# Reshaping a minibinder for catfish brain fatty acid-binding protein

The target is brain fatty acid-binding protein from catfish (Siluroidei), a small carrier of fatty acids inside cells.

Target sequence: MEAFFASWKTVKSENFDNYLKVIGLNDELRSVANVIKPVYTFSQEDDIVVFKTQTIVSEHEIRFTLGEEFDDKALDGRVCKTVITLDGDKLIQVQKWDSKEATEVREIQDGKLIMTLTCDEVTAVIICEKV

Starting minibinder, 94 residues: SEEERLASILDSLRFLIKFTKDPEEKKELKRRYADYLARYIIYILKFGSSSNMSKYFDLEGYSDEEKREFPRFLRKYLEEEGLEQYIYFLGDSQ

Structure prediction before any mutation:
């Protein structure tokens, strides 16, 4: 878990537009999402993991304990039940909403944060560099 | 087109910001940039986007105070244009 505690700037994405389609974003919102490059920050306050997503227009923060489901209102507008677990070196996020499920696997490779997002068999990859 | 006009204004402001030496003039130019960039987001939300606009959203070198102008302008325009369904996009920011 400690390897993730840093700030990570998005530098590249693959297939992200198709992922956004399957999670339900309309064309206009996808156009905005595709041009904004978030910075992701993991930190810890006492026993709580704090995950912050910061863009030029918005900030979003969640506070969670590994393995404990929580309610989250995502920046894309989804109201989700979310659980985040650690499986070896991989941080696994599962989000559920409206009978749909999305899985995000985060891992550190060569000092970069690699995020693999999957919903309805559509997979996107986001690559982030430490700030 | 309107997109091209907004891009031209943003390009001009990026140039002026780069070469303006007076800190107060530079700060005001950055505020104007935040204003037009928020208008550009509104355009995208209403009409979609052409490619290759991510360069305008790179505000490296802006202070936290200067960056806060964006959500302020964006909220204003979302309300004015009847696009309140996108207010959640601001998340925890003002």
């Amino acid at each position: 878990m400690e390897a993730f505690f840093a700030s990570w700037k998005t530098v590249k994405s693959e297939n992200f537009d198709n992922y956004l389609k399957v999670i339900g974003l309309n064309d206009e919102l996808r156009s905005v999402a595709n041009v904004i490059k978030p910075v992701y920050t993991f930190s810890q306050e006492d026993d709580i993991v704090v995950f912050k997503t910061q863009t030029i227009v918005s900030e979003h923060e969640i506070r969670f304990t590994l393995g404990e489901e929580f309610d989250d209102k995502a920046l894309d507008g989804r109201v989700c039940k979310t659980v985040i677990t650690l499986d070896g070196d991989k941080l696994i996020q599962v989000q559920k909403w409206d009978s749909k499920e999305a899985t995000e696997v985060r891992e550190i490779q060569d000092g970069k944060l690699i995020m693999t997002l999957t919903c309805d068999e559509v997979t996107a990859v986001i690559i982030c560099e430490k700030v | 087109s309107e997109e091209e006009r907004l891009a031209s204004i943003l390009d001009s402001l990026r140039f002026l910001i780069k070469f303006t030496k007076d800190p107060e003039e530079k700060k005001e130019l950055k505020r104007r940039y935040a204003d037009y960039l928020a208008r550009y987001i509104i355009y995208i939300l209403k009409f979609g986007s052409s490619s290759n606009m991510s360069k305008y959203f790179d505000l490296e070198g802006y202070s936290d105070e200067e960056k806060r102008e964006f959500p302020r302008f964006l909220r204003k325009y979302l309300e004015e244009e009847g696009l309140e369904q996108y207010i959640y996009f601001l998340g925890d920011s003002q």

The starting site is largely hydrophobic, spanning the target's helical L29, V32 and V35 and its loop residues I56 and V57. All structures and outcomes here are computed, and none is confirmed by experiment.

Each design makes one or two swaps in the binder and is compared with the running best. Swaps carry forward only where stated.

## S to W at position 54

Binder S54, in helix 3, rests against target V35. With tryptophan, predicted affinity decreases sharply. No reliable pose emerges, but the large ring plausibly lacks room where serine fits.

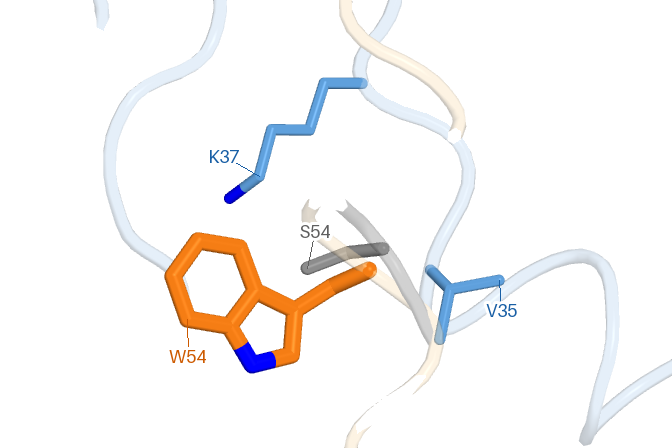
S to W at position 54 near target V35 and K37, with the old side chain gray, the new one orange and target residues blue. In every panel, a dashed line is a polar contact in that particular model; the text follows the consensus of the predictions, so the two can differ.

## I to L at position 44, Y to I at position 88

I44 in binder helix 2 meets target S31 and V32, while Y88 in helix 5 meets target D76 and G77. This design is expected to be a weaker binder. Its placement is uncertain; altered branching or the missing ring could spoil the fit.

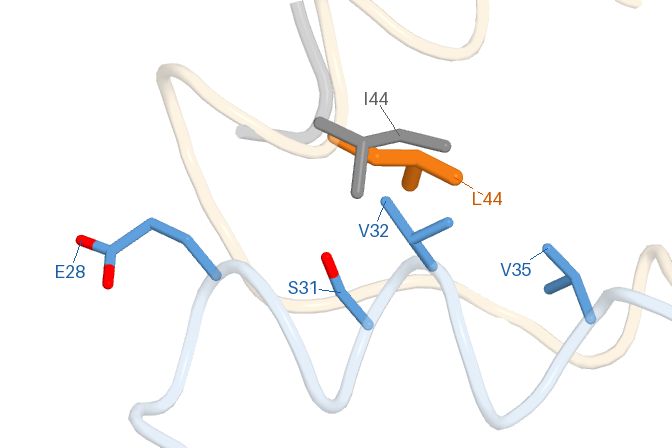
I to L at position 44, with target E28, S31, V32 and V35.

## K to W at position 67, L to Q at position 90

Binder K67 (helix 4) grazes target I56, and L90 (helix 5) grazes target V57, S58 and E59. The swaps are expected to reduce affinity greatly. The new pose is unresolved, and such faint original contacts do not explain the loss.

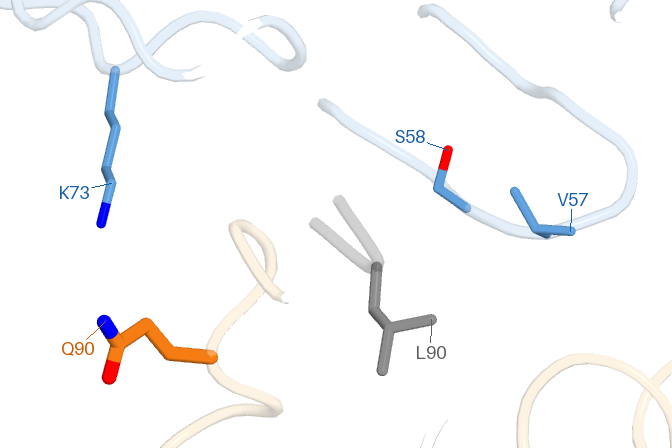
L to Q at position 90, overlaid on the earlier pose, with target V57, S58 and K73.

## Y to S at position 86, S to N at position 93

Y86 in binder helix 5 hydrogen-bonds to target N26 and lies against L29; the binder's tail residue S93 brushes target E59. Predicted affinity decreases. New contacts are uncertain, though serine is probably too short to replace tyrosine.

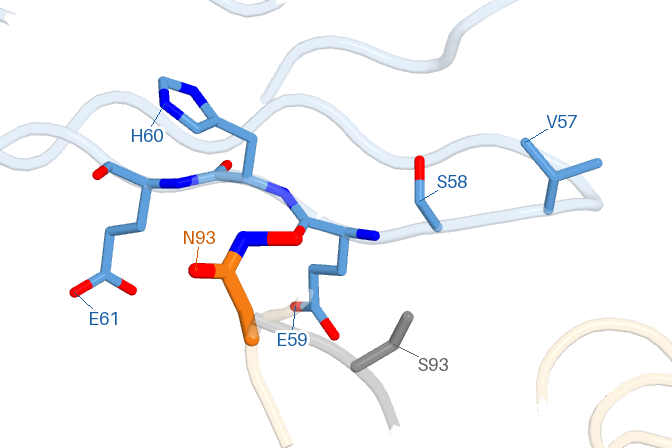
S to N at position 93, with target V57 through E61.

## Y to F at position 86

This swap removes only the hydroxyl from binder Y86, the partner of target N26 and L29. It is expected to reduce affinity. No dependable pose results, but since the ring remains, the hydrogen bond likely matters.

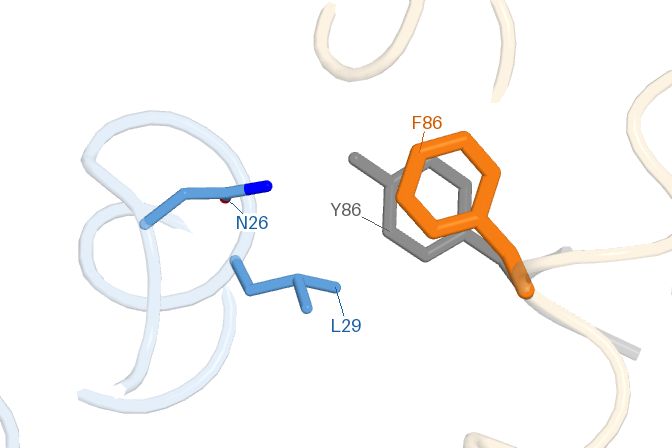
Y to F at position 86, with target N26 and L29.

## K to P at position 46, Y to F at position 88

Binder K46, in helix 2, has no lasting target contact, whereas Y88 touches target D76 and G77. A much weaker binder is expected. Its pose is unclear. Proline may disrupt the helix, though the lost hydroxyl could also contribute.

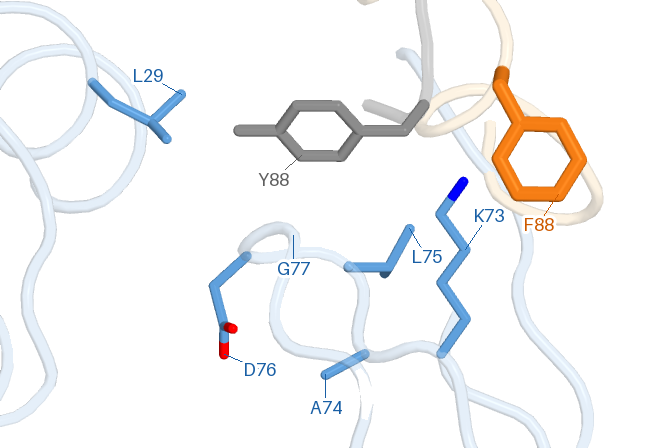
Y to F at position 88, overlaid on the earlier pose, with target L29 and K73 through G77.

## L to N at position 45, L to V at position 74

Binder L45 (helix 2) covers target E28, L29 and V32, and L74 (helix 4) meets target V57. Predicted affinity decreases steeply. The design cannot be placed reliably; a polar amide and a shorter side chain probably erode hydrophobic packing.

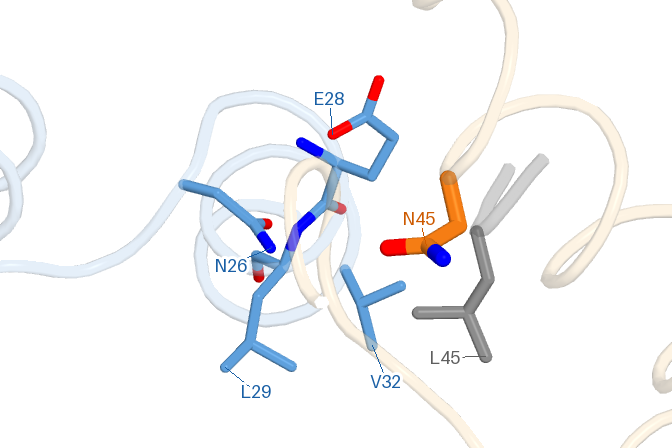
L to N at position 45, overlaid on the earlier pose, with target N26, E28, L29 and V32.

## K to M at position 46, Y to L at position 88

Of these binder residues, only Y88 steadily touches the target, at D76 and G77. The pair is expected to reduce affinity substantially. No clear pose emerges. A loss without proline suggests that the lysine, the tyrosine or both matter in themselves.

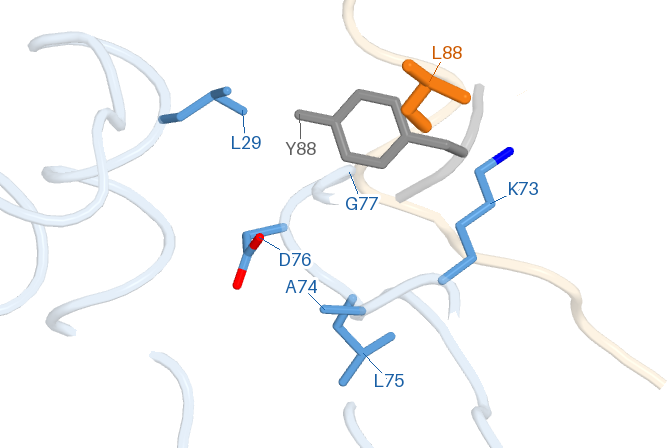
Y to L at position 88, with target L29 and K73 through G77.

## S to N at position 54, D to T at position 92

Binder S54 contacts target V35, and D92, in helix 5, skims target E59, H60 and E61. Predicted affinity decreases, leaving the pose uncertain. Asparagine, like tryptophan, may crowd position 54, but neither swap is tested alone.

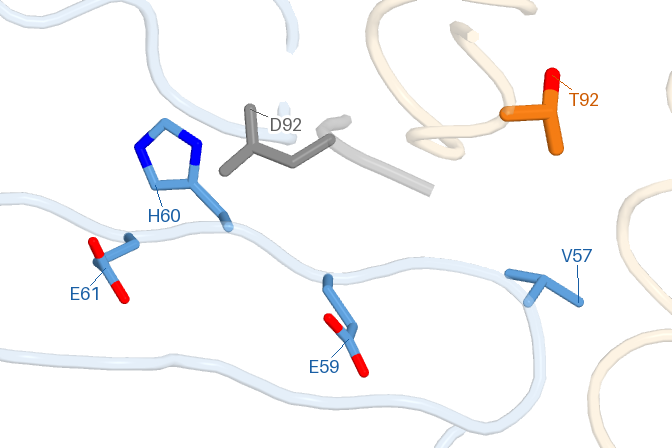
D to T at position 92, overlaid on the earlier pose, with target V57, E59, H60 and E61.

## F to Y at position 70, L to M at position 90

F70 in binder helix 4 leans on target I56, while L90 brushes target V57 through E59. This design is expected to be a weaker binder. Its contacts are unresolved, though a hydroxyl beside hydrophobic I56 could be costly.

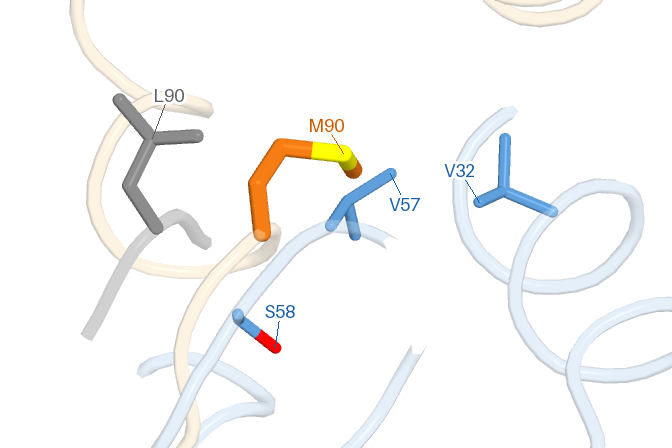
L to M at position 90, overlaid on the earlier pose, with target V32, V57 and S58.

## P to L at position 71, D to R at position 92

Binder P71, in helix 4, lightly touches target I56 and V57, as D92 does target E59 through E61. Together the swaps are expected to reduce affinity. Without a trustworthy pose, the contacts offer no explanation.

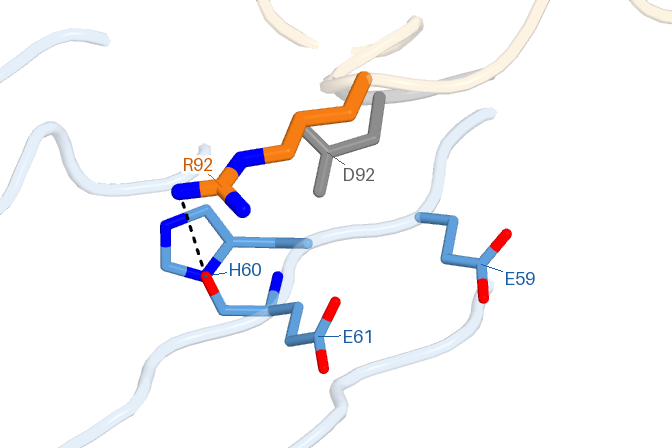
D to R at position 92, with target E59, H60 and E61.

## P to R at position 71

Here binder P71, at the edge of target I56 and V57, changes alone. Predicted affinity increases, and this design becomes the running best.

R71 hydrogen-bonds to the backbone of target T55 and I56, lies against V57 and forms a salt bridge with E59. Arginine's reach and positive charge likely supply an anchor that proline cannot. Elsewhere, binder M53 gains contact with target S31 and Y88 with target K73, while binder I44 and L45 leave target V32.

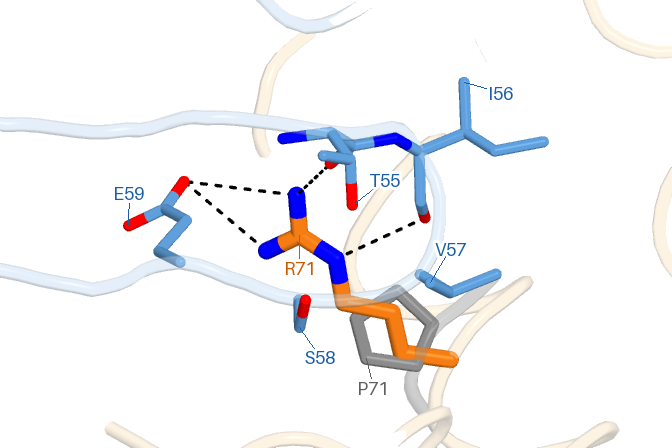
P to R at position 71, with target T55 through E59.

## F to A at position 89, Q to H at position 94

In the running best, F89 in helix 5 sits against target L29, L75 and D76, and the terminal Q94 grazes target E59. The design is expected to be a stronger binder, so both swaps carry forward.

A89 nestles against target L25 and L29, and its backbone hydrogen-bonds to that of target L75. Binder H94 finds no steady partner, while L45 regains target V32. The smaller alanine may let the helix settle closer, although its effect is not isolated.

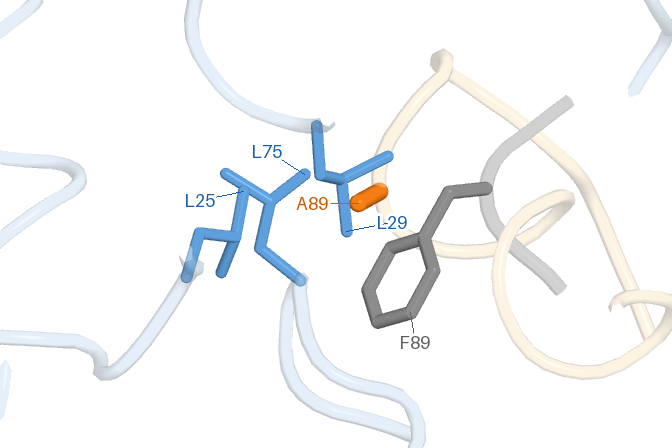
F to A at position 89, the old binder overlaid on the new pose, with target L25, L29 and L75.

## D to R at position 92, S to A at position 93

Binder D92 now contacts target S58, including through a backbone hydrogen bond, and S93 brushes target E59 and H60. These swaps are expected to enhance affinity greatly, and both join the running best.

R92 forms a salt bridge with target D72 and hydrogen-bonds to target H60 and the K73 backbone. Binder A93 meets target P38, and H94 reaches target L117. Charge pairing and added nonpolar contact may both help. The same arginine appeared earlier in a design predicted to be weaker, so its value may depend on the accompanying swaps.

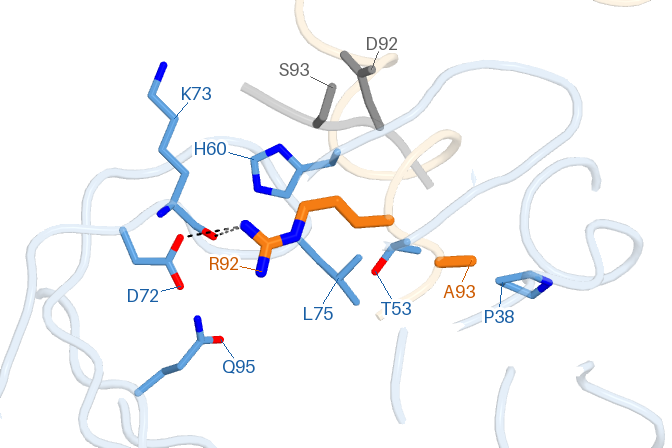
D to R at position 92 and S to A at position 93, the old binder overlaid on the new pose, with target residues including P38, H60, D72 and K73.

## G to K at position 91

G91 in binder helix 5 makes glancing contact with target T53, T55, V57 and S58. Predicted affinity decreases sharply. K91 does reach target S58 and H60, but fitting a long, charged side chain here probably costs more than those contacts return.

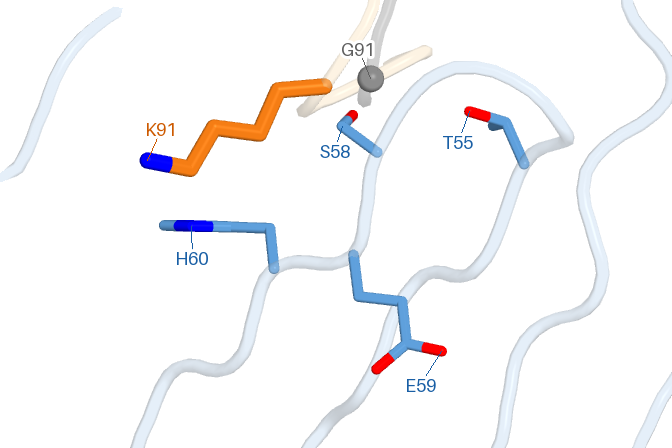
G to K at position 91, with target T55, S58, E59 and H60.

## M to Y at position 53

Binder M53, in helix 3, lies across target S31, V32 and V35. The swap is expected to reduce affinity. Y53 keeps target V35 and hydrogen-bonds to S31 and the backbone of S31 and V32, while binder I87 loses target V57. Flexible, nonpolar packing may suit this patch better than hydrogen bonds that compete with water.

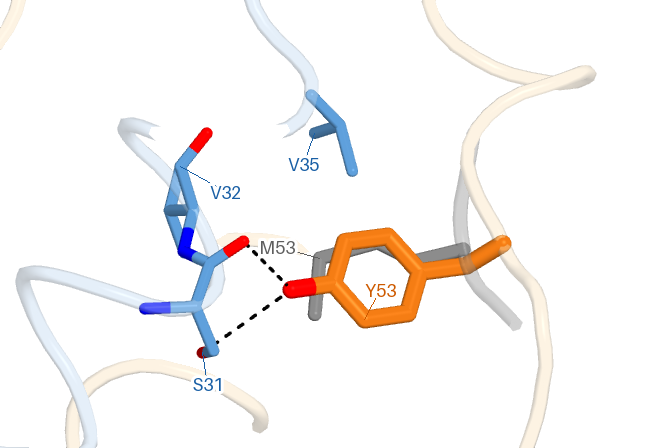
M to Y at position 53, with target S31, V32 and V35.

## L to E at position 90, R to K at position 92

Binder L90 now sits among target L29, V32, A33, I36 and V57, and R92 engages target H60, D72 and K73. A far weaker binder is expected. No reliable pose remains. Glutamate would likely bury a charge among hydrophobic residues, and lysine may not sustain arginine's hydrogen bonds; either could be responsible.

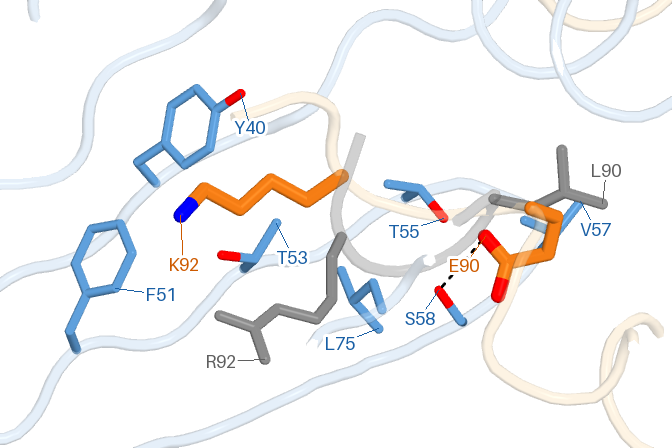
L to E at position 90 and R to K at position 92, with target residues including Y40, T53, V57 and L75.

## The overall best design

The best design combines R71, A89, R92, A93 and H94, and is expected to be a much stronger binder than the start.

Final sequence: SEEERLASILDSLRFLIKFTKDPEEKKELKRRYADYLARYIIYILKFGSSSNMSKYFDLEGYSDEEKREFRRFLRKYLEEEGLEQYIYALGRAH

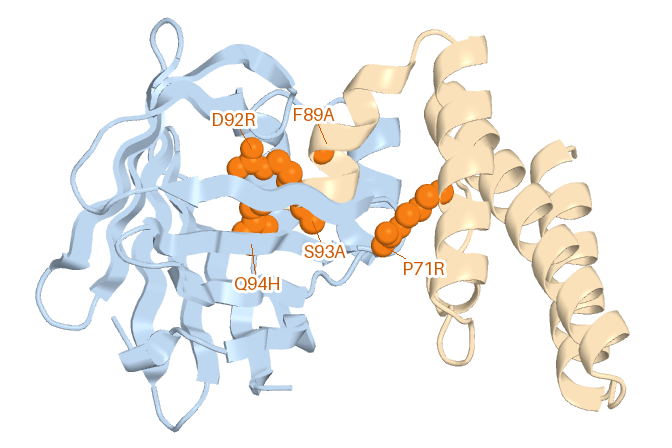
The final complex, with the target pale blue, the binder pale orange and changed side chains as orange spheres.

## What this target wants

The predictions favor hydrophobic coverage of target L29, V32, V35, I56 and V57, supplied by binder I44, L45, M53, F57, F70, L74, I87 and L90. Around this patch they favor polar anchors: arginines at binder positions 71 and 92 for target E59 and D72, and tyrosines at 86 and 88 for target N26 and K73.

Small side chains appear to suit binder positions 54, 89, 91 and 93, while H94 rests against target F16, L75, M115, L117 and I126. The evidence for positions 88 to 90 and 92 to 94 comes only from paired swaps.

The predictions argue against bulk at binder positions 54 and 91, tyrosine at 53 and removing the hydroxyl at 86. More tentatively, they discourage replacing K46 or putting polar side chains at 45 and 90.